Ranking minibinder variants against the IsdC NEAT domain

Target, the NEAT domain of Staphylococcus aureus iron-regulated surface determinant protein C (IsdC): ADSGTLNYEVYKYNTNDTSIANDYFNKPAKYIKKNGKLYVQITVNHSHWITGMSIEGHKENIISKNTAKDERTSEFEVSKLNGKIDGKIDVYIDEKVNGKPFKYDHHYNITYKFNGPTDVAG

Starting binder, 63 residues: NDLLQEEFFAFVEKLRRSGLRNARRYFRRFVRRLRRSFSDEDIREVRRELKRVFGNMRSFFED

The predicted pose of the binder on its target:
């Protein structure tokens, strides 16, 4: 099939351990094969905290937003739908916690573990 | 150091969720855990970043 759902998890970079960032990634993702290329469509929650994402060096292509839920869906070209693929995530949080400042502004590598169908040729 | 960043974010998110309650206790446990795997230089960087995140709240991180 040229499209479908795609199970995945976000790991700490180059490990099999779940990243703290995984909580921001809604499951499942979707995949699309078009023009001989593979794409994944990933929805994140807490969208205003996640100021950027890339997978395999491909910057996200934002295809929809749901402001009421603070979510966005982004598309990425990928080399495969099964296995580990590295990416980057930018997290920016600027708020008050119990009246006190909280400013988190970090960028880090993560590893996506995709568990897509094995018979979809990339 | 990507693993240090994961540990750091997990810790600051825990503090954010707690409304900063028990922050000194959580901080002591966090540093103890970091010493198992990270250098003193890494831990100094974590302390600098905590001051950046929480607006340099001295009493929060000093004994």
């Amino acid at each position: 099939a040229d499209s479908g759902t795609l199970n995945y998890e976000v790991y700490k970079y180059n490990t099999n351990d779940t990243s703290i960032a995984n909580d921001y990634f809604n499951k499942p993702a979707k995949y699309i094969k078009k023009n001989g290329k593979l794409y994944v469509q990933i929805t994140v929650n807490h969208s205003h905290w996640i100021t950027g994402m890339s997978i395999e060096g491909h910057k996200e292509n934002i295809i929809s937003k749901n402001t009421a839920k603070d979510e966005r869906t982004s598309e990425f070209e990928v080399s495969k739908l099964n296995g580990k693929i590295d990416g980057k995530i930018d997290v920016y949080i600027d708020e008050k916690v119990n009246g006190k400042p909280f400013k988190y502004d970090h960028h880090y590598n993560i590893t996506y573990k995709f568990n897509g169908p094995t018979d979809v040729a990339g | 150091n990507d693993l240090l960043q994961e540990e750091f974010f997990a810790f600051v998110e825990k503090l954010r969720r707690s409304g900063l309650r028990n922050a000194r206790r959580y901080f002591r446990r966090f540093v103890r855990r970091l010493r198992r795997s990270f250098s003193d230089e890494d831990i100094r960087e974590v302390r600098r970043e905590l001051k950046r995140v929480f607006g340099n709240m001295r009493s929060f991180f000093e004994d």

The site combines the target's helical residues Ile20, Tyr24 and Trp49 with strands carrying Glu95 and the aromatic Phe102, Tyr104, His106 and Tyr108. The binder lays its first helix across this surface, while its third helix and the following loop run beside target residues 100 to 106. Every structure and binding outcome here is computed, and none is measured. Each variant mutates the current lead, the best binder so far, and is compared with it.

1. What happens on changing tyrosine 26 to glutamine? Binder Tyr26, in the second helix, has no lasting contact with the target. Prediction: essentially no change, so the starting binder remains the lead. Gln26 makes no steady contact either, which probably explains the indifference.

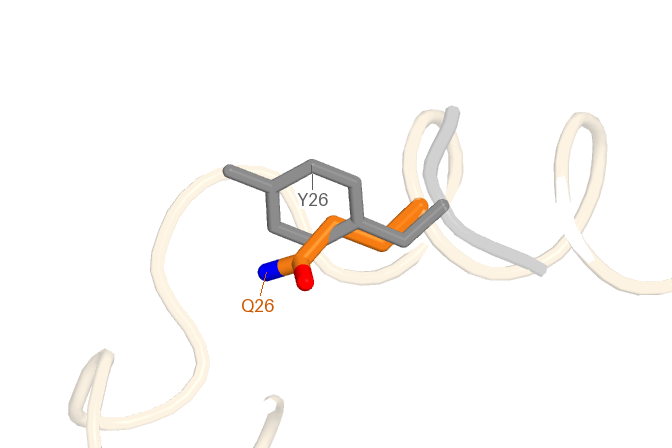
Tyrosine 26 to glutamine, with the old side chain gray and the new one orange; target residues, blue in close-ups, are too distant to appear here. Dashes in these pictures mark polar contacts in a single prediction; the text goes by what most predictions agree on, which may be fewer bonds.

2. How does glutamate 6 to tryptophan fare? In the first helix, Glu6 rests against target Lys12 and Ser19 and hydrogen bonds to Ser19 and the Ile20 backbone. Prediction: a large loss, and the mutation is dropped. The binder can no longer be placed reliably. Tryptophan is bulky and cannot accept hydrogen bonds as a carboxylate does, so it likely removes a polar anchor.

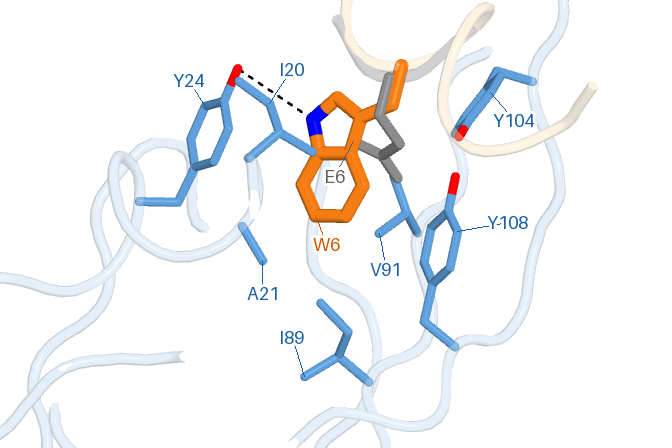
Glutamate 6 to tryptophan, with the old binder overlaid on the new pose near target Ile20, Tyr24 and Tyr104.

3. Does asparagine 56 to glycine matter? Binder Asn56 lies in the loop after the third helix, without a steady target partner. Prediction: a slight gain, making this the current lead. Gly56 also lacks a partner, but its neighbor Gly55 forms a backbone hydrogen bond with target Pro101. Glycine's wider range of backbone angles may let the loop settle there.

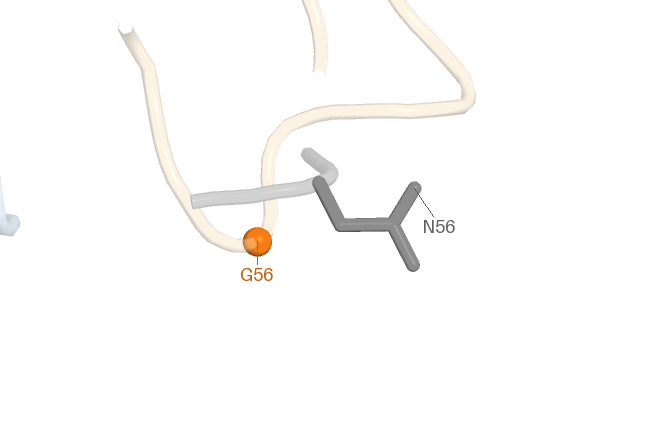
Asparagine 56 to glycine, with no target residue near enough to draw.

4. What about phenylalanine 9 to leucine with phenylalanine 54 to leucine? Phe9, in the first helix, sits among target Ile20, Tyr24, Val91, Tyr104 and Tyr108, while the binder's loop residue Phe54 meets target Phe102. Prediction: a loss, so neither is kept. Leu54 still reaches Phe102, but Leu9 gives up Tyr24 and Val91. An underfilled hydrophobic pocket is a plausible cause, though the two mutations cannot be separated here.

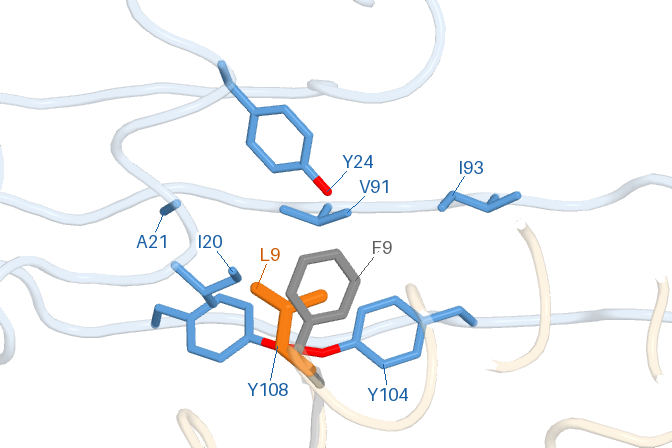
Phenylalanine 9 to leucine among target Ile20, Tyr24, Val91, Tyr104 and Tyr108.

5. What follows from glycine 55 to proline? In the binder's loop, Gly55 shares a backbone hydrogen bond with target Pro101. Prediction: the gain is large, and Pro55 joins the lead. It trades that bond for packing against target Pro101 and Lys103, while binder Arg16 loses its salt bridge to target Glu95. Proline's ring probably adds nonpolar contact and stiffens the loop in a suitable shape.

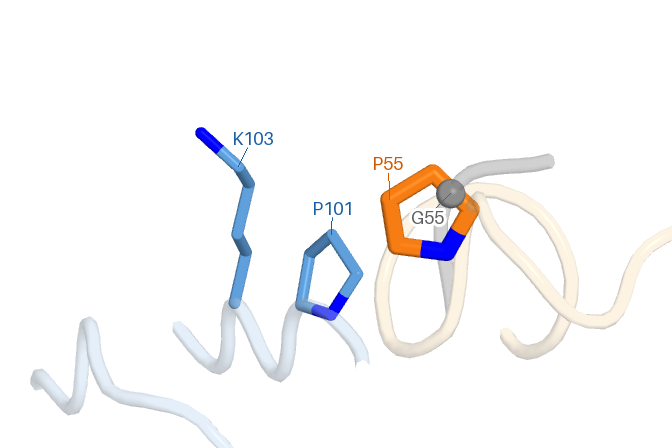
Glycine 55 to proline beside target Pro101 and Lys103.

6. How do glutamate 6 to tyrosine and glycine 19 to asparagine fare together? Binder Glu6 touches target Lys12 and hydrogen bonds to Ser19 and Ile20; binder Gly19, in a loop, bonds through its backbone to target Asn98. Prediction: both are discarded after a large loss. No dependable pose emerges. The resemblance to variant 2 suggests the missing carboxylate is responsible, although Asn19 may contribute.

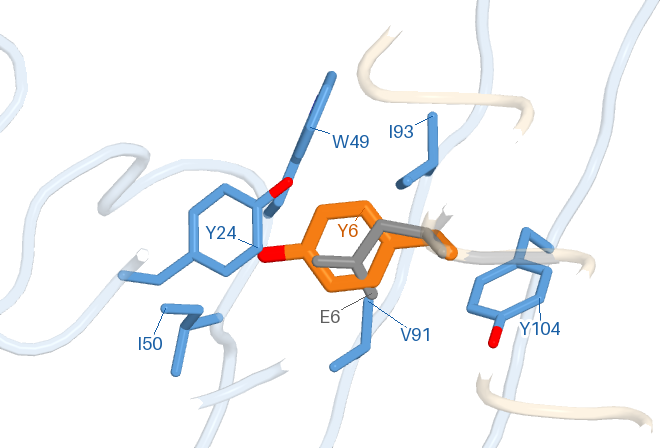
Glutamate 6 to tyrosine, with the old binder overlaid on the new pose near target Tyr24, Trp49 and Tyr104.

7. What does arginine 52 to glutamate do? Arg52, in the third helix, only grazes target Lys103. Prediction: a loss, and arginine stays. Glu52 remains just as marginal, despite a charge opposite to lysine's. Binder Glu13, Glu49 and Pro55 each lose an interaction with the target, but the contacts at position 52 do not explain the result.

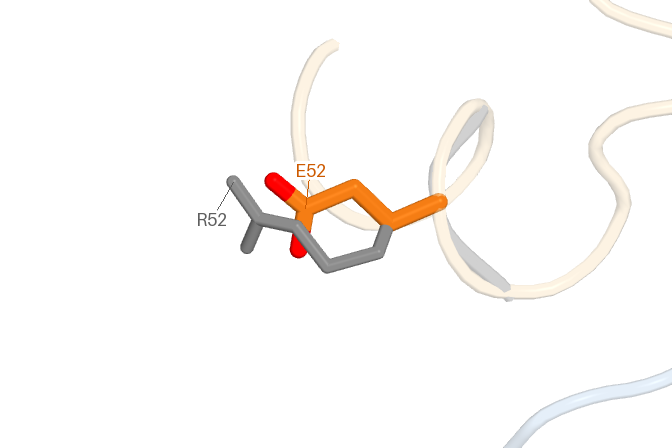
Arginine 52 to glutamate, with no target residue within drawing distance.

8. What comes of glutamate 13 to methionine plus valine 53 to threonine? Glu13, in the first helix, hydrogen bonds to target Tyr24. Val53, in the third, touches target Phe102 and Tyr104 and bonds backbone to backbone with Lys103. Prediction: a gain, and both carry forward. Met13 now lies against target Trp49, while Thr53 keeps Phe102 and the backbone bond but leaves Tyr104. Flexible, nonpolar methionine plausibly suits the indole ring, but neither mutation can be credited alone.

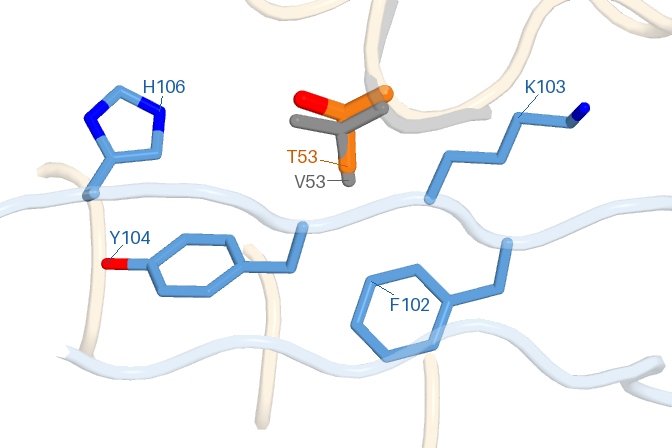
Valine 53 to threonine beside target Phe102, Lys103, Tyr104 and His106.

9. How does leucine 20 to isoleucine compare? From a binder loop, Leu20 contacts target Val97 and Lys100. Prediction: the swap brings a loss and is set aside. Ile20 retains Val97 but misses Lys100, perhaps because branching closer to the backbone alters its reach.

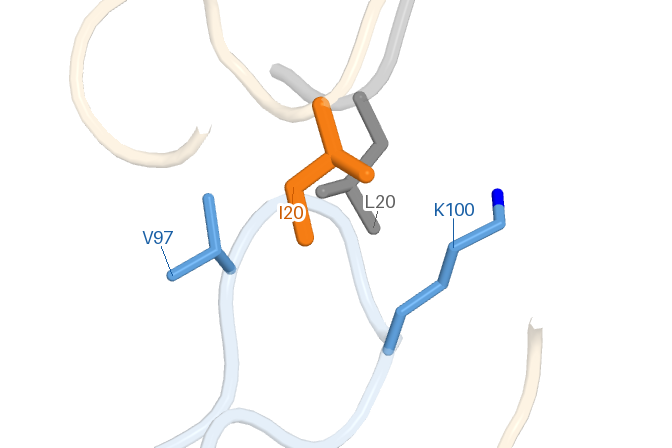
Leucine 20 to isoleucine beside target Val97 and Lys100.

10. What is the effect of phenylalanine 9 to tyrosine? In the current lead, Phe9 nestles among target Ile20, Tyr24, Tyr104 and Tyr108. Prediction: about even, so Phe9 stays. Tyr9 keeps those partners and adds a hydrogen bond to Tyr24. That bond may only repay the cost of taking a hydroxyl out of water.

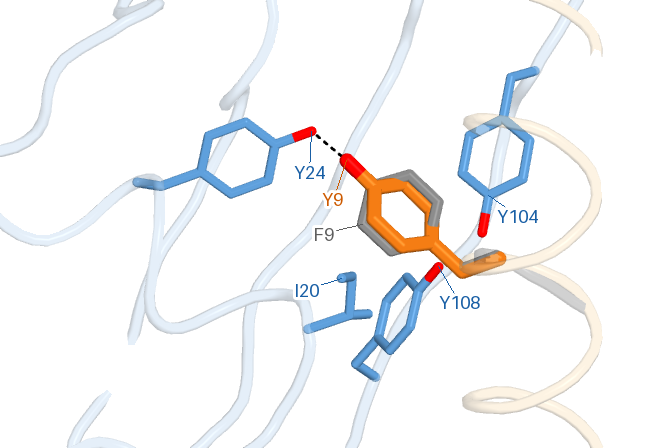
Phenylalanine 9 to tyrosine among target Ile20, Tyr24, Tyr104 and Tyr108.

11. And phenylalanine 9 to tryptophan with serine 37 to lysine? Binder Phe9 occupies the same pocket, while Ser37, in the second helix, has no regular target contact. Prediction: little difference, and the lead holds. Lys37 finds no partner. Trp9 additionally reaches target Ala21 and Val91, but binder Asp2, Leu3 and Met13 lose packing, which may offset the fuller pocket.

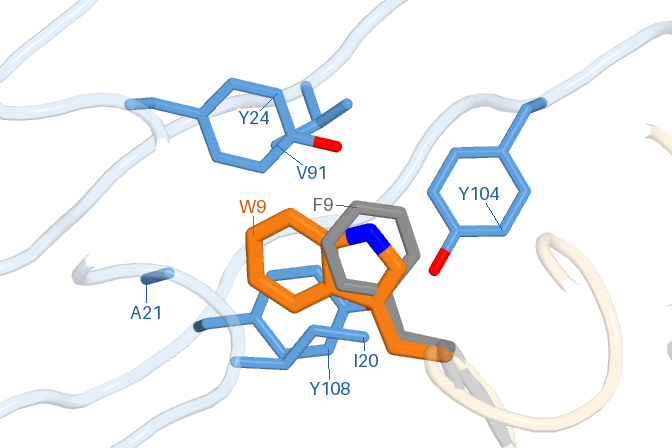
Phenylalanine 9 to tryptophan among target Ile20, Ala21, Tyr24, Val91, Tyr104 and Tyr108.

12. Where do leucine 3 to glutamine and phenylalanine 54 to valine rank? Leu3, early in the first helix, leans on target Lys12, and binder Phe54 on target Phe102. Prediction: the pair produces a loss and is dropped. Val54 still meets Phe102, whereas Gln3 only brushes target Lys12, Tyr13 and Thr15. Polar glutamine may suit lysine's hydrocarbon stem less well, though this variant alone cannot assign the cause.

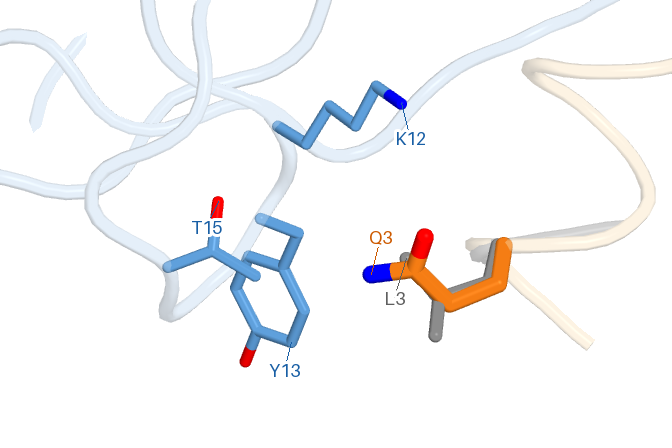
Leucine 3 to glutamine near target Lys12, Tyr13 and Thr15.

13. What does phenylalanine 54 to valine do by itself? The binder's loop residue Phe54 touches target Phe102. Prediction: no appreciable change, leaving the lead in place. Val54 preserves the contact, so a ring seems unnecessary here. This points to Gln3, alone or in combination, as the source of the previous loss.

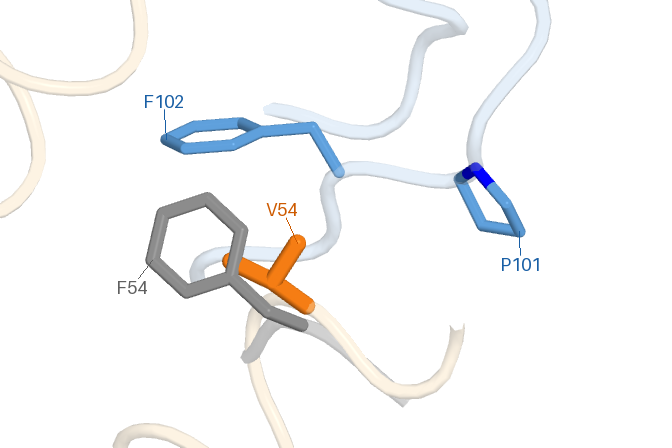
Phenylalanine 54 to valine beside target Pro101 and Phe102.

14. How does aspartate 2 to isoleucine turn out? At the start of the first helix, Asp2 contacts target Tyr13 and Asn109, hydrogen bonding to the latter. Prediction: roughly level, and Asp2 is retained. Ile2 touches both residues without the bond, suggesting that packing is enough here.

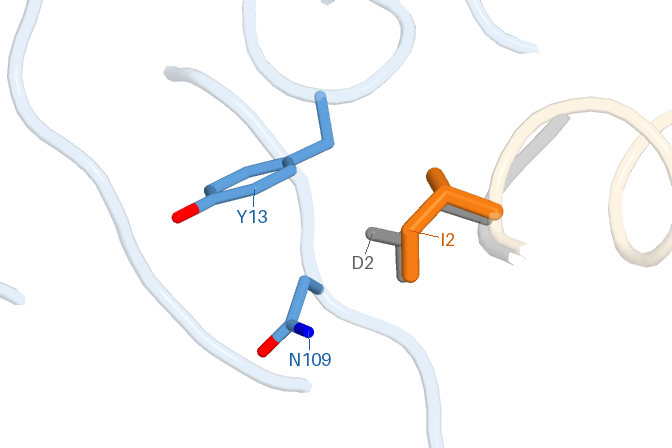
Aspartate 2 to isoleucine beside target Tyr13 and Asn109.

The best design overall is variant 8: NDLLQEEFFAFVMKLRRSGLRNARRYFRRFVRRLRRSFSDEDIREVRRELKRTFPGMRSFFED

It combines glutamate 13 to methionine, valine 53 to threonine, glycine 55 to proline and asparagine 56 to glycine. Together they give a large predicted gain over the start, with a confidently modelled interface.

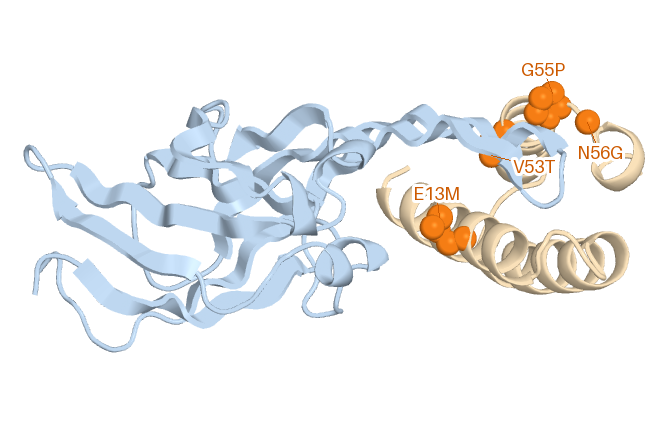
The final complex, with the target pale blue, the binder pale orange and side chains that differ from the start as orange spheres.

What does this target want? Along the binder's first helix, the predictions favor glutamate at position 6, bonding to target Ser19 and the Ile20 backbone, and an aromatic ring at 9, where phenylalanine, tyrosine and tryptophan all appear acceptable. They favor leucine at 3, against target Lys12, and at loop position 20, spanning target Val97 and Lys100. Binder Phe8, Arg16 and Glu49 also carry the modelled interface, with Arg16 salt-bridged to target Glu95, but their importance is untested.

The predictions also favor binder Met13 and Thr53 as a pair and, most strongly among the gains, Pro55 against target Pro101, with Gly56 beside it. Binder positions 2, 26, 37 and 54 look more tolerant. The changes to avoid, on these predictions, are bulky aromatics at 6, isoleucine at 20, glutamate at 52 and, less certainly, glutamine at 3 and leucine at 9.